The target is a ketosteroid isomerase-like protein from Micrococcales.

Target sequence: MNTINDTLTTWADAERRCDAATTDELLTEDFLGIGPVGFQLPKGAWLQRLTDAQLHYEELSLTDVSTREYSDSALAVARLNTRGSARGNPLPTTRSTFHLVRVNDEWRIAGIQHGFIAGAPGSPVPAP

Starting minibinder sequence: MKKYRPTKEQKREAFRIGRAMLAAYRRRQREAGEESPEDEREFIRMILGWLLFEMPGLLDEDD

Backbone model:
């Protein structure tokens, strides 16, 4: 019943609301997250981003979503559009990759990596 | 859940990266003839946003 897009939509809504409990359920226990600067965060640190009141999102949406499914794993790529802040500092729009695995017939996220988009809002890389 | 704390080395690396990004930005603006103190201050805020987005505890005191 749960699809890859269902998991991504629930994740985006949970991130927007800074809902660490819902996010915890969507992530695998060995989850690894990588921010656009390139630091690696295990699940606990990733969730702490949401609970420390550091992030505030007015908008957060996934567009240009594409998925590729391989038996019990999947790769999804989307543009992550944000309007929000980290301690009052603006957040970037990124090209984000989601690594998903099927666990007990539910798609869960095993990895997220955000990357800067040249010329996009909040990117350090100018338009080509 | 145990609170994540970046090491001193991780914090140092984060600030090194931020300085490198700012230096690259300044070079681009200078070469384009578009240097602006207001735009530079906004870019610095963007750098902080990126670092704070992905490193909880970056600005916390070390114990």

All structures and binding outcomes here are computed predictions, and none has been tested by experiment.

## Step 1: Y4→T and F43→L

Binder Y4 touches target A45 and makes a backbone hydrogen bond to Q48, while binder F43 rests on target P124. Do these mutations enhance predicted binding?

No, they diminish it, and the starting design remains the running best. The variant cannot be placed reliably on the target, so contacts offer no explanation.

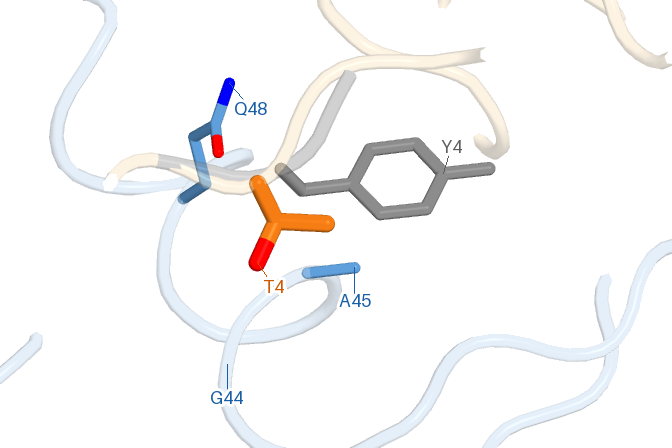
Binder Y4→T near target A45 and Q48, with the old side chain gray, the new one orange and target residues blue. Only one of the repeated predictions is pictured each time, with dashes for its possible hydrogen bonds; the text goes by what most predictions agree on, which may be fewer bonds.

## Step 2: K3→E and P56→I

Binder K3 lies against target Q48, and binder P56 against target L41, Q48 and R49. Does the variant gain or lose affinity?

Neither, by prediction, so it is set aside. E3 makes a backbone hydrogen bond to target Q48, and I56 meets target R49, D52, L55, A86 and R87. The new contacts may simply offset those given up.

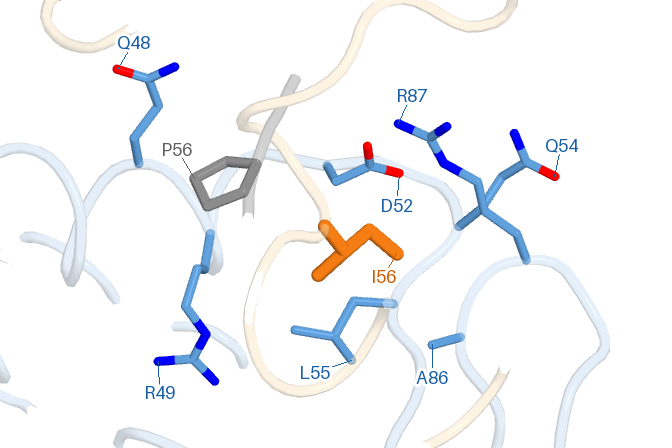
Binder P56→I among target R49, D52, L55 and R87.

## Step 3: K3→A and G57→V

Binder K3 touches target Q48, whereas binder G57, in a loop, has no steady partner. Does the variant outperform the running best?

No, it is predicted to underperform. A3 only grazes target Q48, V57 only grazes Q48 and D52, and binder P56 loses Q48. A looser hold on this target helix may be responsible.

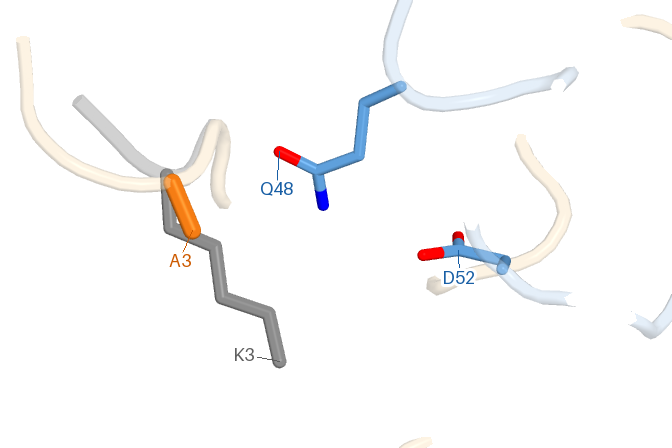
Binder K3→A beside target Q48 and D52.

## Step 4: M46→E and F53→L

In the binder's second helix, M46 touches target P90 and G122. Binder F53 contacts target P36, R49, L55, L91 and H114, with a backbone hydrogen bond to R49. Do the mutations make the binder less effective?

Yes, modelled binding weakens. E46 keeps only target P90, and L53 only target L55 and L91. Both positions shed contacts, so this step alone cannot assign the blame.

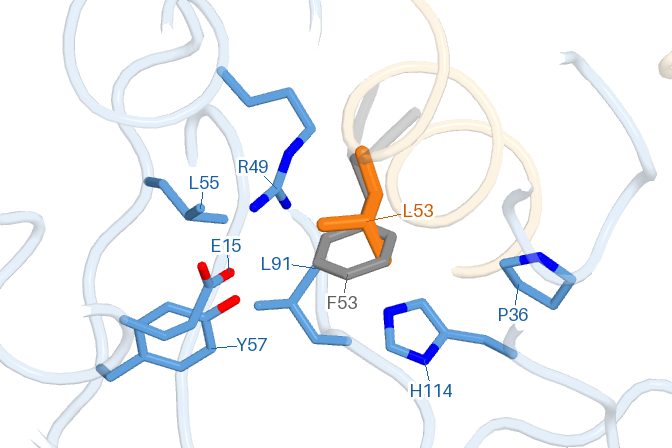
Binder F53→L among target P36, R49, L55, L91 and H114.

## Step 5: M1→I and P56→H

Binder M1 brushes target G44, and binder P56 sits against target L41, Q48 and R49. How does the variant stack up against the running best?

It falls behind in predicted binding. No dependable bound arrangement emerges, which leaves the cause open.

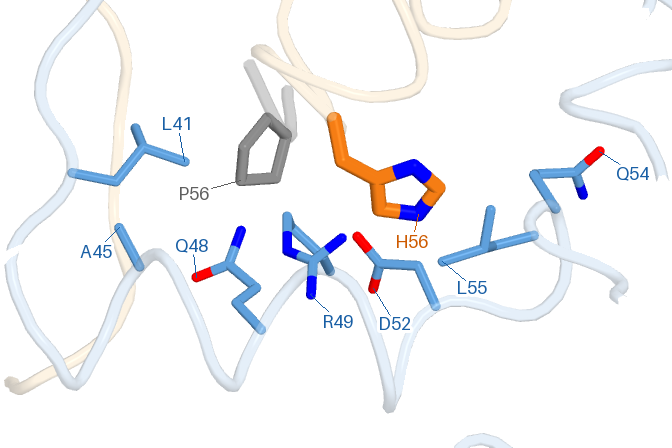
Binder P56→H near target L41, Q48 and R49.

## Step 6: F53→L

Binder F53, with its ring among target P36, R49, L55, L91 and H114, now changes alone. Is binding enhanced?

Yes, predicted binding is enhanced, and this variant becomes the running best. L53 retains only target L91, so the contacts do not explain the gain, though a smaller side chain may fit with less strain. The comparison points to M46→E as the liability in step 4, perhaps because it puts a charge against nonpolar target P90.

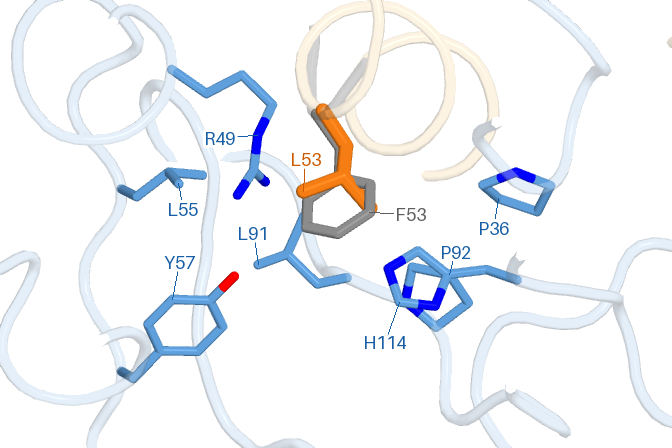
Binder F53→L with target P36, L55, Y57, L91 and H114.

## Step 7: F43→Q

Binder F43, in the second helix, leans on target P124. Does glutamine here gain or lose affinity?

It loses predicted affinity. Q43 scarcely reaches target P124, although binder M21 now touches it. In this setting, glutamine seems a poor substitute for an aromatic ring against proline.

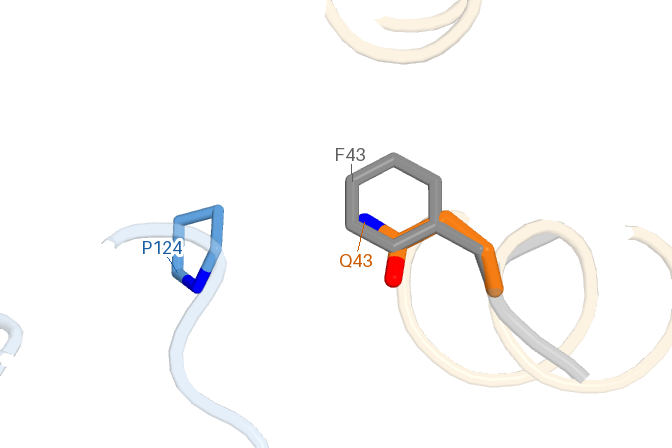
Binder F43→Q beside target P124.

## Step 8: K3→R and W50→S

Binder K3 now only skims target Q48 and D52. Binder W50 spans target P92, F116, G122 and P124 and hydrogen-bonds to the G122 backbone. Does the variant outperform the running best?

Yes, it is predicted to, and both mutations carry forward. R3 forms a salt bridge with target D52, while S50 touches only target F116. Binder M21 and R28 gain target P124 and P126, respectively. The charge pair may help, as may room freed by removing tryptophan, but their shares cannot be separated.

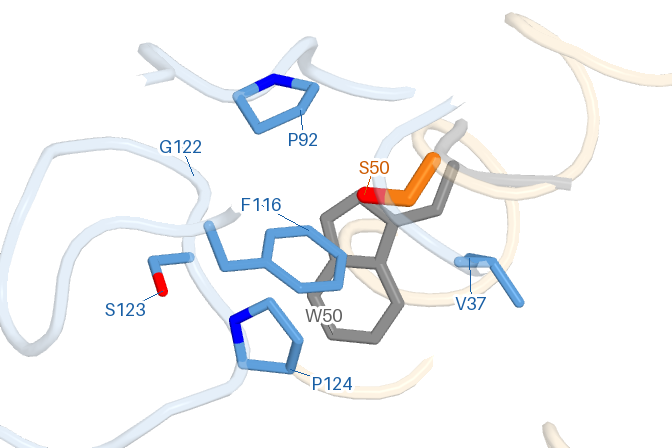
Binder W50→S among target P92, F116, G122 and P124.

## Step 9: L51→Y and G57→S

Binder L51, in the second helix, rests on target V37, and binder G57 grazes target D52. Do these mutations make the binder less effective?

Yes, far less effective in the prediction. Y51 still meets target V37 and S57 makes only glancing contact, but binder E13 loses target F39, and binder I17 loses both V37 and F39. The bulkier tyrosine may push the first helix off this hydrophobic patch.

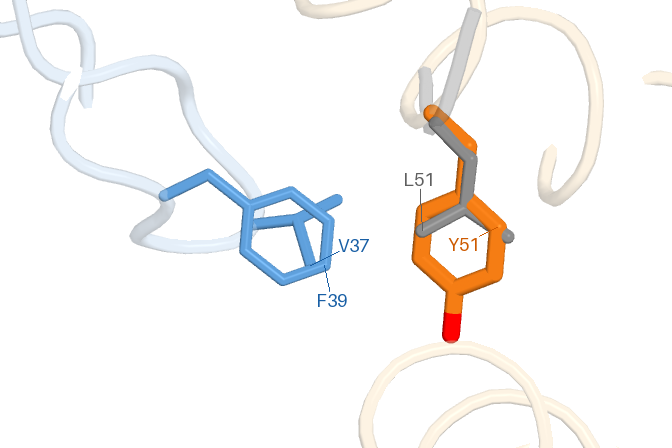
Binder L51→Y beside target V37 and F39.

## Step 10: M46→L and L48→N

Binder M46 now lies along target G122 and S123, and binder L48 touches target N89. Where does the variant stand against the running best?

Behind it in computed binding. L46 adds target P90, P92 and P124 and N48 keeps N89, while binder L53 loses target L91. The wider contact does not pay off, possibly because asparagine supports a helix less well than leucine.

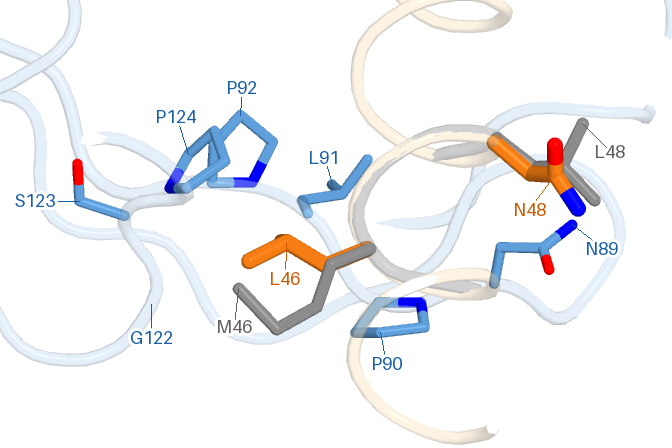
Binder M46→L and L48→N near target N89, P90, G122 and S123.

## Step 11: E13→L and M55→I

Binder E13, in the first helix, and binder M55, just beyond the second, both touch target F39. Is binding enhanced by this pair?

No, predicted binding is diminished. Both replacements still touch target F39, and binder P56 regains target L41, so the contacts leave the loss unexplained.

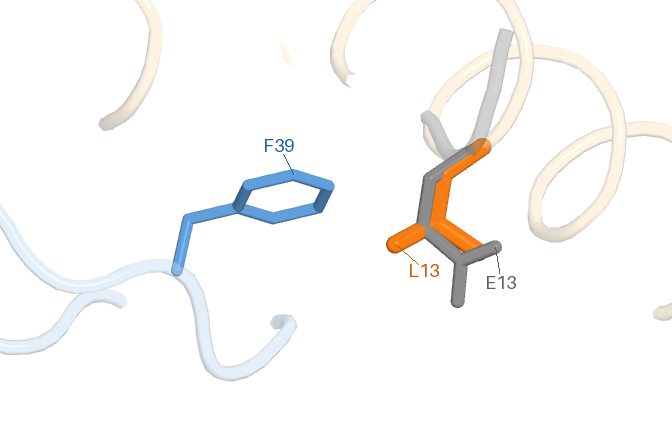
Binder E13→L beside target F39.

## Step 12: R28→L and L48→N

Binder R28, in the first helix, lies against target P126, and binder L48 against target N89. Is affinity gained or lost?

Predicted affinity drops sharply, although both replacements keep their partners. Leucine cannot make the side-chain hydrogen bonds that arginine can offer the target's backbone, and asparagine may weaken the second helix, but the contacts establish neither cause.

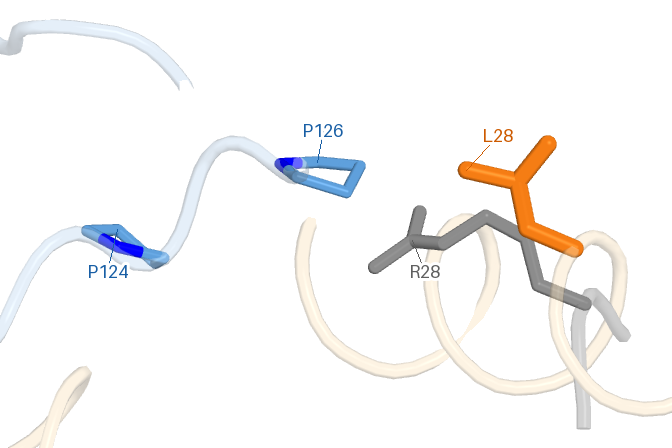
Binder R28→L near target P124 and P126.

## Step 13: M21→I and G49→F

Binder M21, in the first helix, touches target P124. Binder G49, in the second, skims target A86, N89, P90 and L91. Does the variant outperform the running best?

No, it is predicted to underperform badly, and its position on the target is uncertain. A phenyl ring may not fit where glycine passes so close to the target, though M21→I could also contribute.

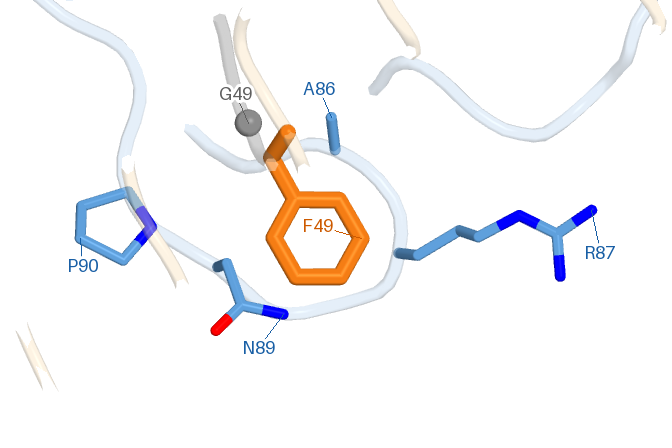
Binder G49→F near target A86, R87, N89 and P90.

## Step 14: I17→V

Binder I17 reaches from the first helix to target V37 and F39. Does shortening it make the binder less effective?

No, it is predicted to be about equally effective, and I17 stays. V17 only brushes target V37, suggesting that this position's packing contributes little by itself.

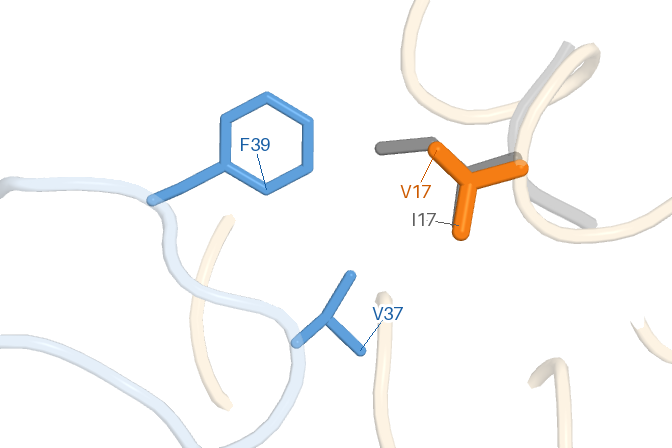
Binder I17→V beside target V37 and F39.

## Step 15: L52→D and E54→L

Binder L52 touches target A86 and R87. Binder E54 nestles against target G35, V37 and F39, hydrogen-bonding to the backbone of V37, G38 and F39. How does the variant compare with the running best?

It is far behind in predicted binding. D52 forms a salt bridge with target R87, and L54 meets target I34, G35, L41, W46, R49 and H114, but the hydrogen bonds vanish. Leaving that backbone without a polar partner is a likely cost, although the two mutations are not separated.

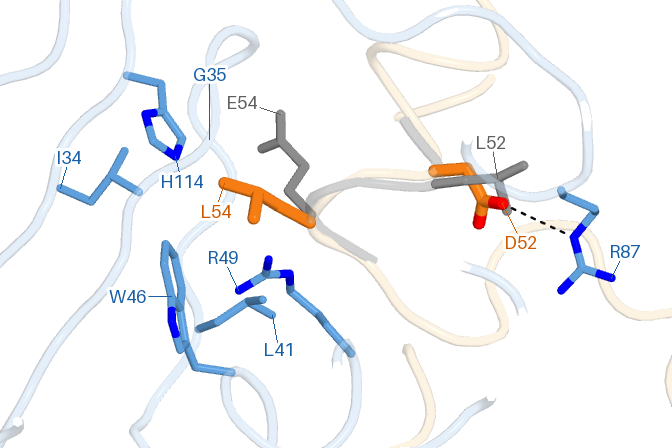
Binder E54→L and L52→D near target G35, W46, R49 and R87.

## Step 16: F43→Q and E54→D

Binder F43 rests on target P124, while binder E54 holds the backbone of target V37, G38 and F39. Do the mutations enhance binding?

Yes, modelled binding improves, and both join the running best. D54 keeps those hydrogen bonds and adds contact with target P36. Q43 touches target P124 and hydrogen-bonds to its backbone, while binder R28 bonds to the backbone of target A127. Since F43→Q alone hurts in step 7, either the shorter acid outweighs it or glutamine suits the altered surroundings, which now include binder S50.

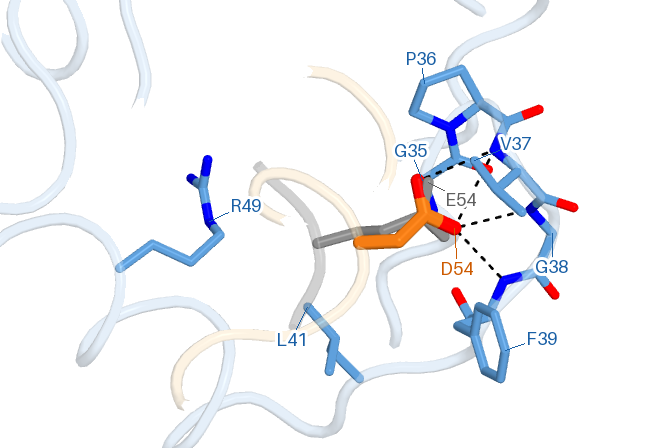
Binder E54→D against target G35, P36, V37, G38 and F39.

## Step 17: D54→V and L59→Q

Binder D54 hydrogen-bonds to the backbone of target V37, G38 and F39, and binder L59, in a loop, touches target R87. Does affinity rise or fall?

It is predicted to fall. Q59 keeps target R87, while V54 touches target G35, P36, F39 and W46 without hydrogen bonds. As in step 15, nonpolar contact seems unable to replace the carboxylate.

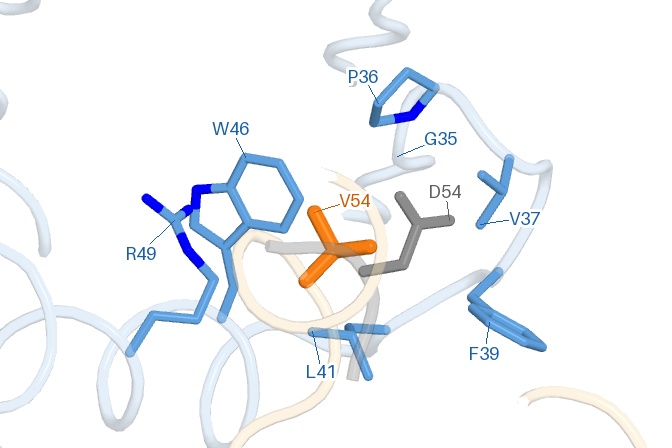
Binder D54→V among target G35, P36, F39 and W46.

## Step 18: E42→R

Binder E42, in the second helix, makes marginal contact with target P90. Does the variant outperform the running best?

No, it underperforms in the prediction. R42 finds no steady partner, binder Q43 loses its hydrogen bond to target P124, and binder R28 switches from the backbone of target A127 to that of P124. Reversing the charge may disturb this region indirectly.

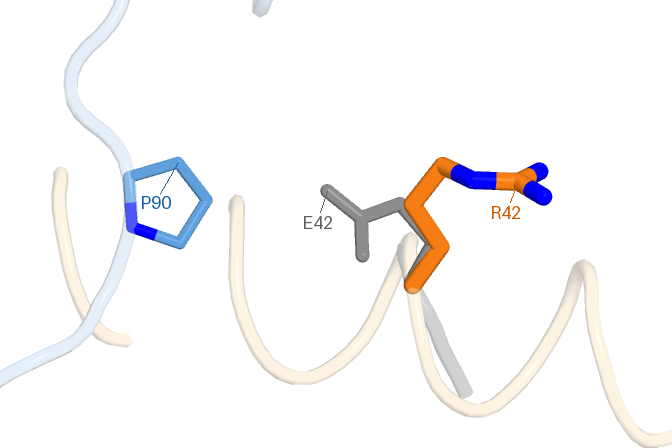
Binder E42→R near target P90.

## What the target asks of a binder

The best design comes from step 16. It carries K3→R, F43→Q, W50→S, F53→L and E54→D, and is predicted to bind far better than the start, with a confidently modelled interface.

Final sequence: MKRYRPTKEQKREAFRIGRAMLAAYRRRQREAGEESPEDEREQIRMILGSLLLDMPGLLDEDD

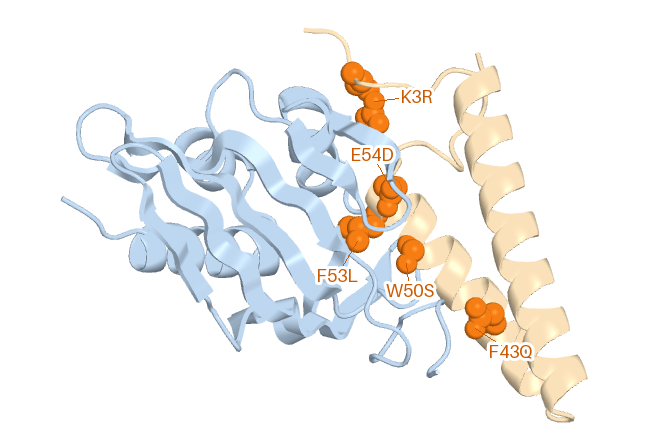
The final complex, with the target pale blue, the binder pale orange and side chains that differ from the start as orange spheres.

The predictions favor a carboxylate at binder position 54, facing the backbone of target V37, G38 and F39, with binder E13, A14, I17, L51 and M55 covering the V37 and F39 side chains. They prefer leucine to phenylalanine at 53 and accept valine at 17. Arginine at 3, paired with target D52, is favored together with serine at 50. Along the target's tail from G122 to A127, the favored arrangement combines packing by binder M21 and M46 with hydrogen bonds from R28 and Q43, though Q43 is favored only in the design that also has D54 and S50.

The predictions argue against arginine at binder position 42 and glutamate at 46. With less certainty, because these mutations come in pairs, they also discourage nonpolar residues at 54 or 28, aromatic bulk at 49 or 51, and asparagine at 48. Fit and well-placed polar groups appear to matter more here than additional contacts.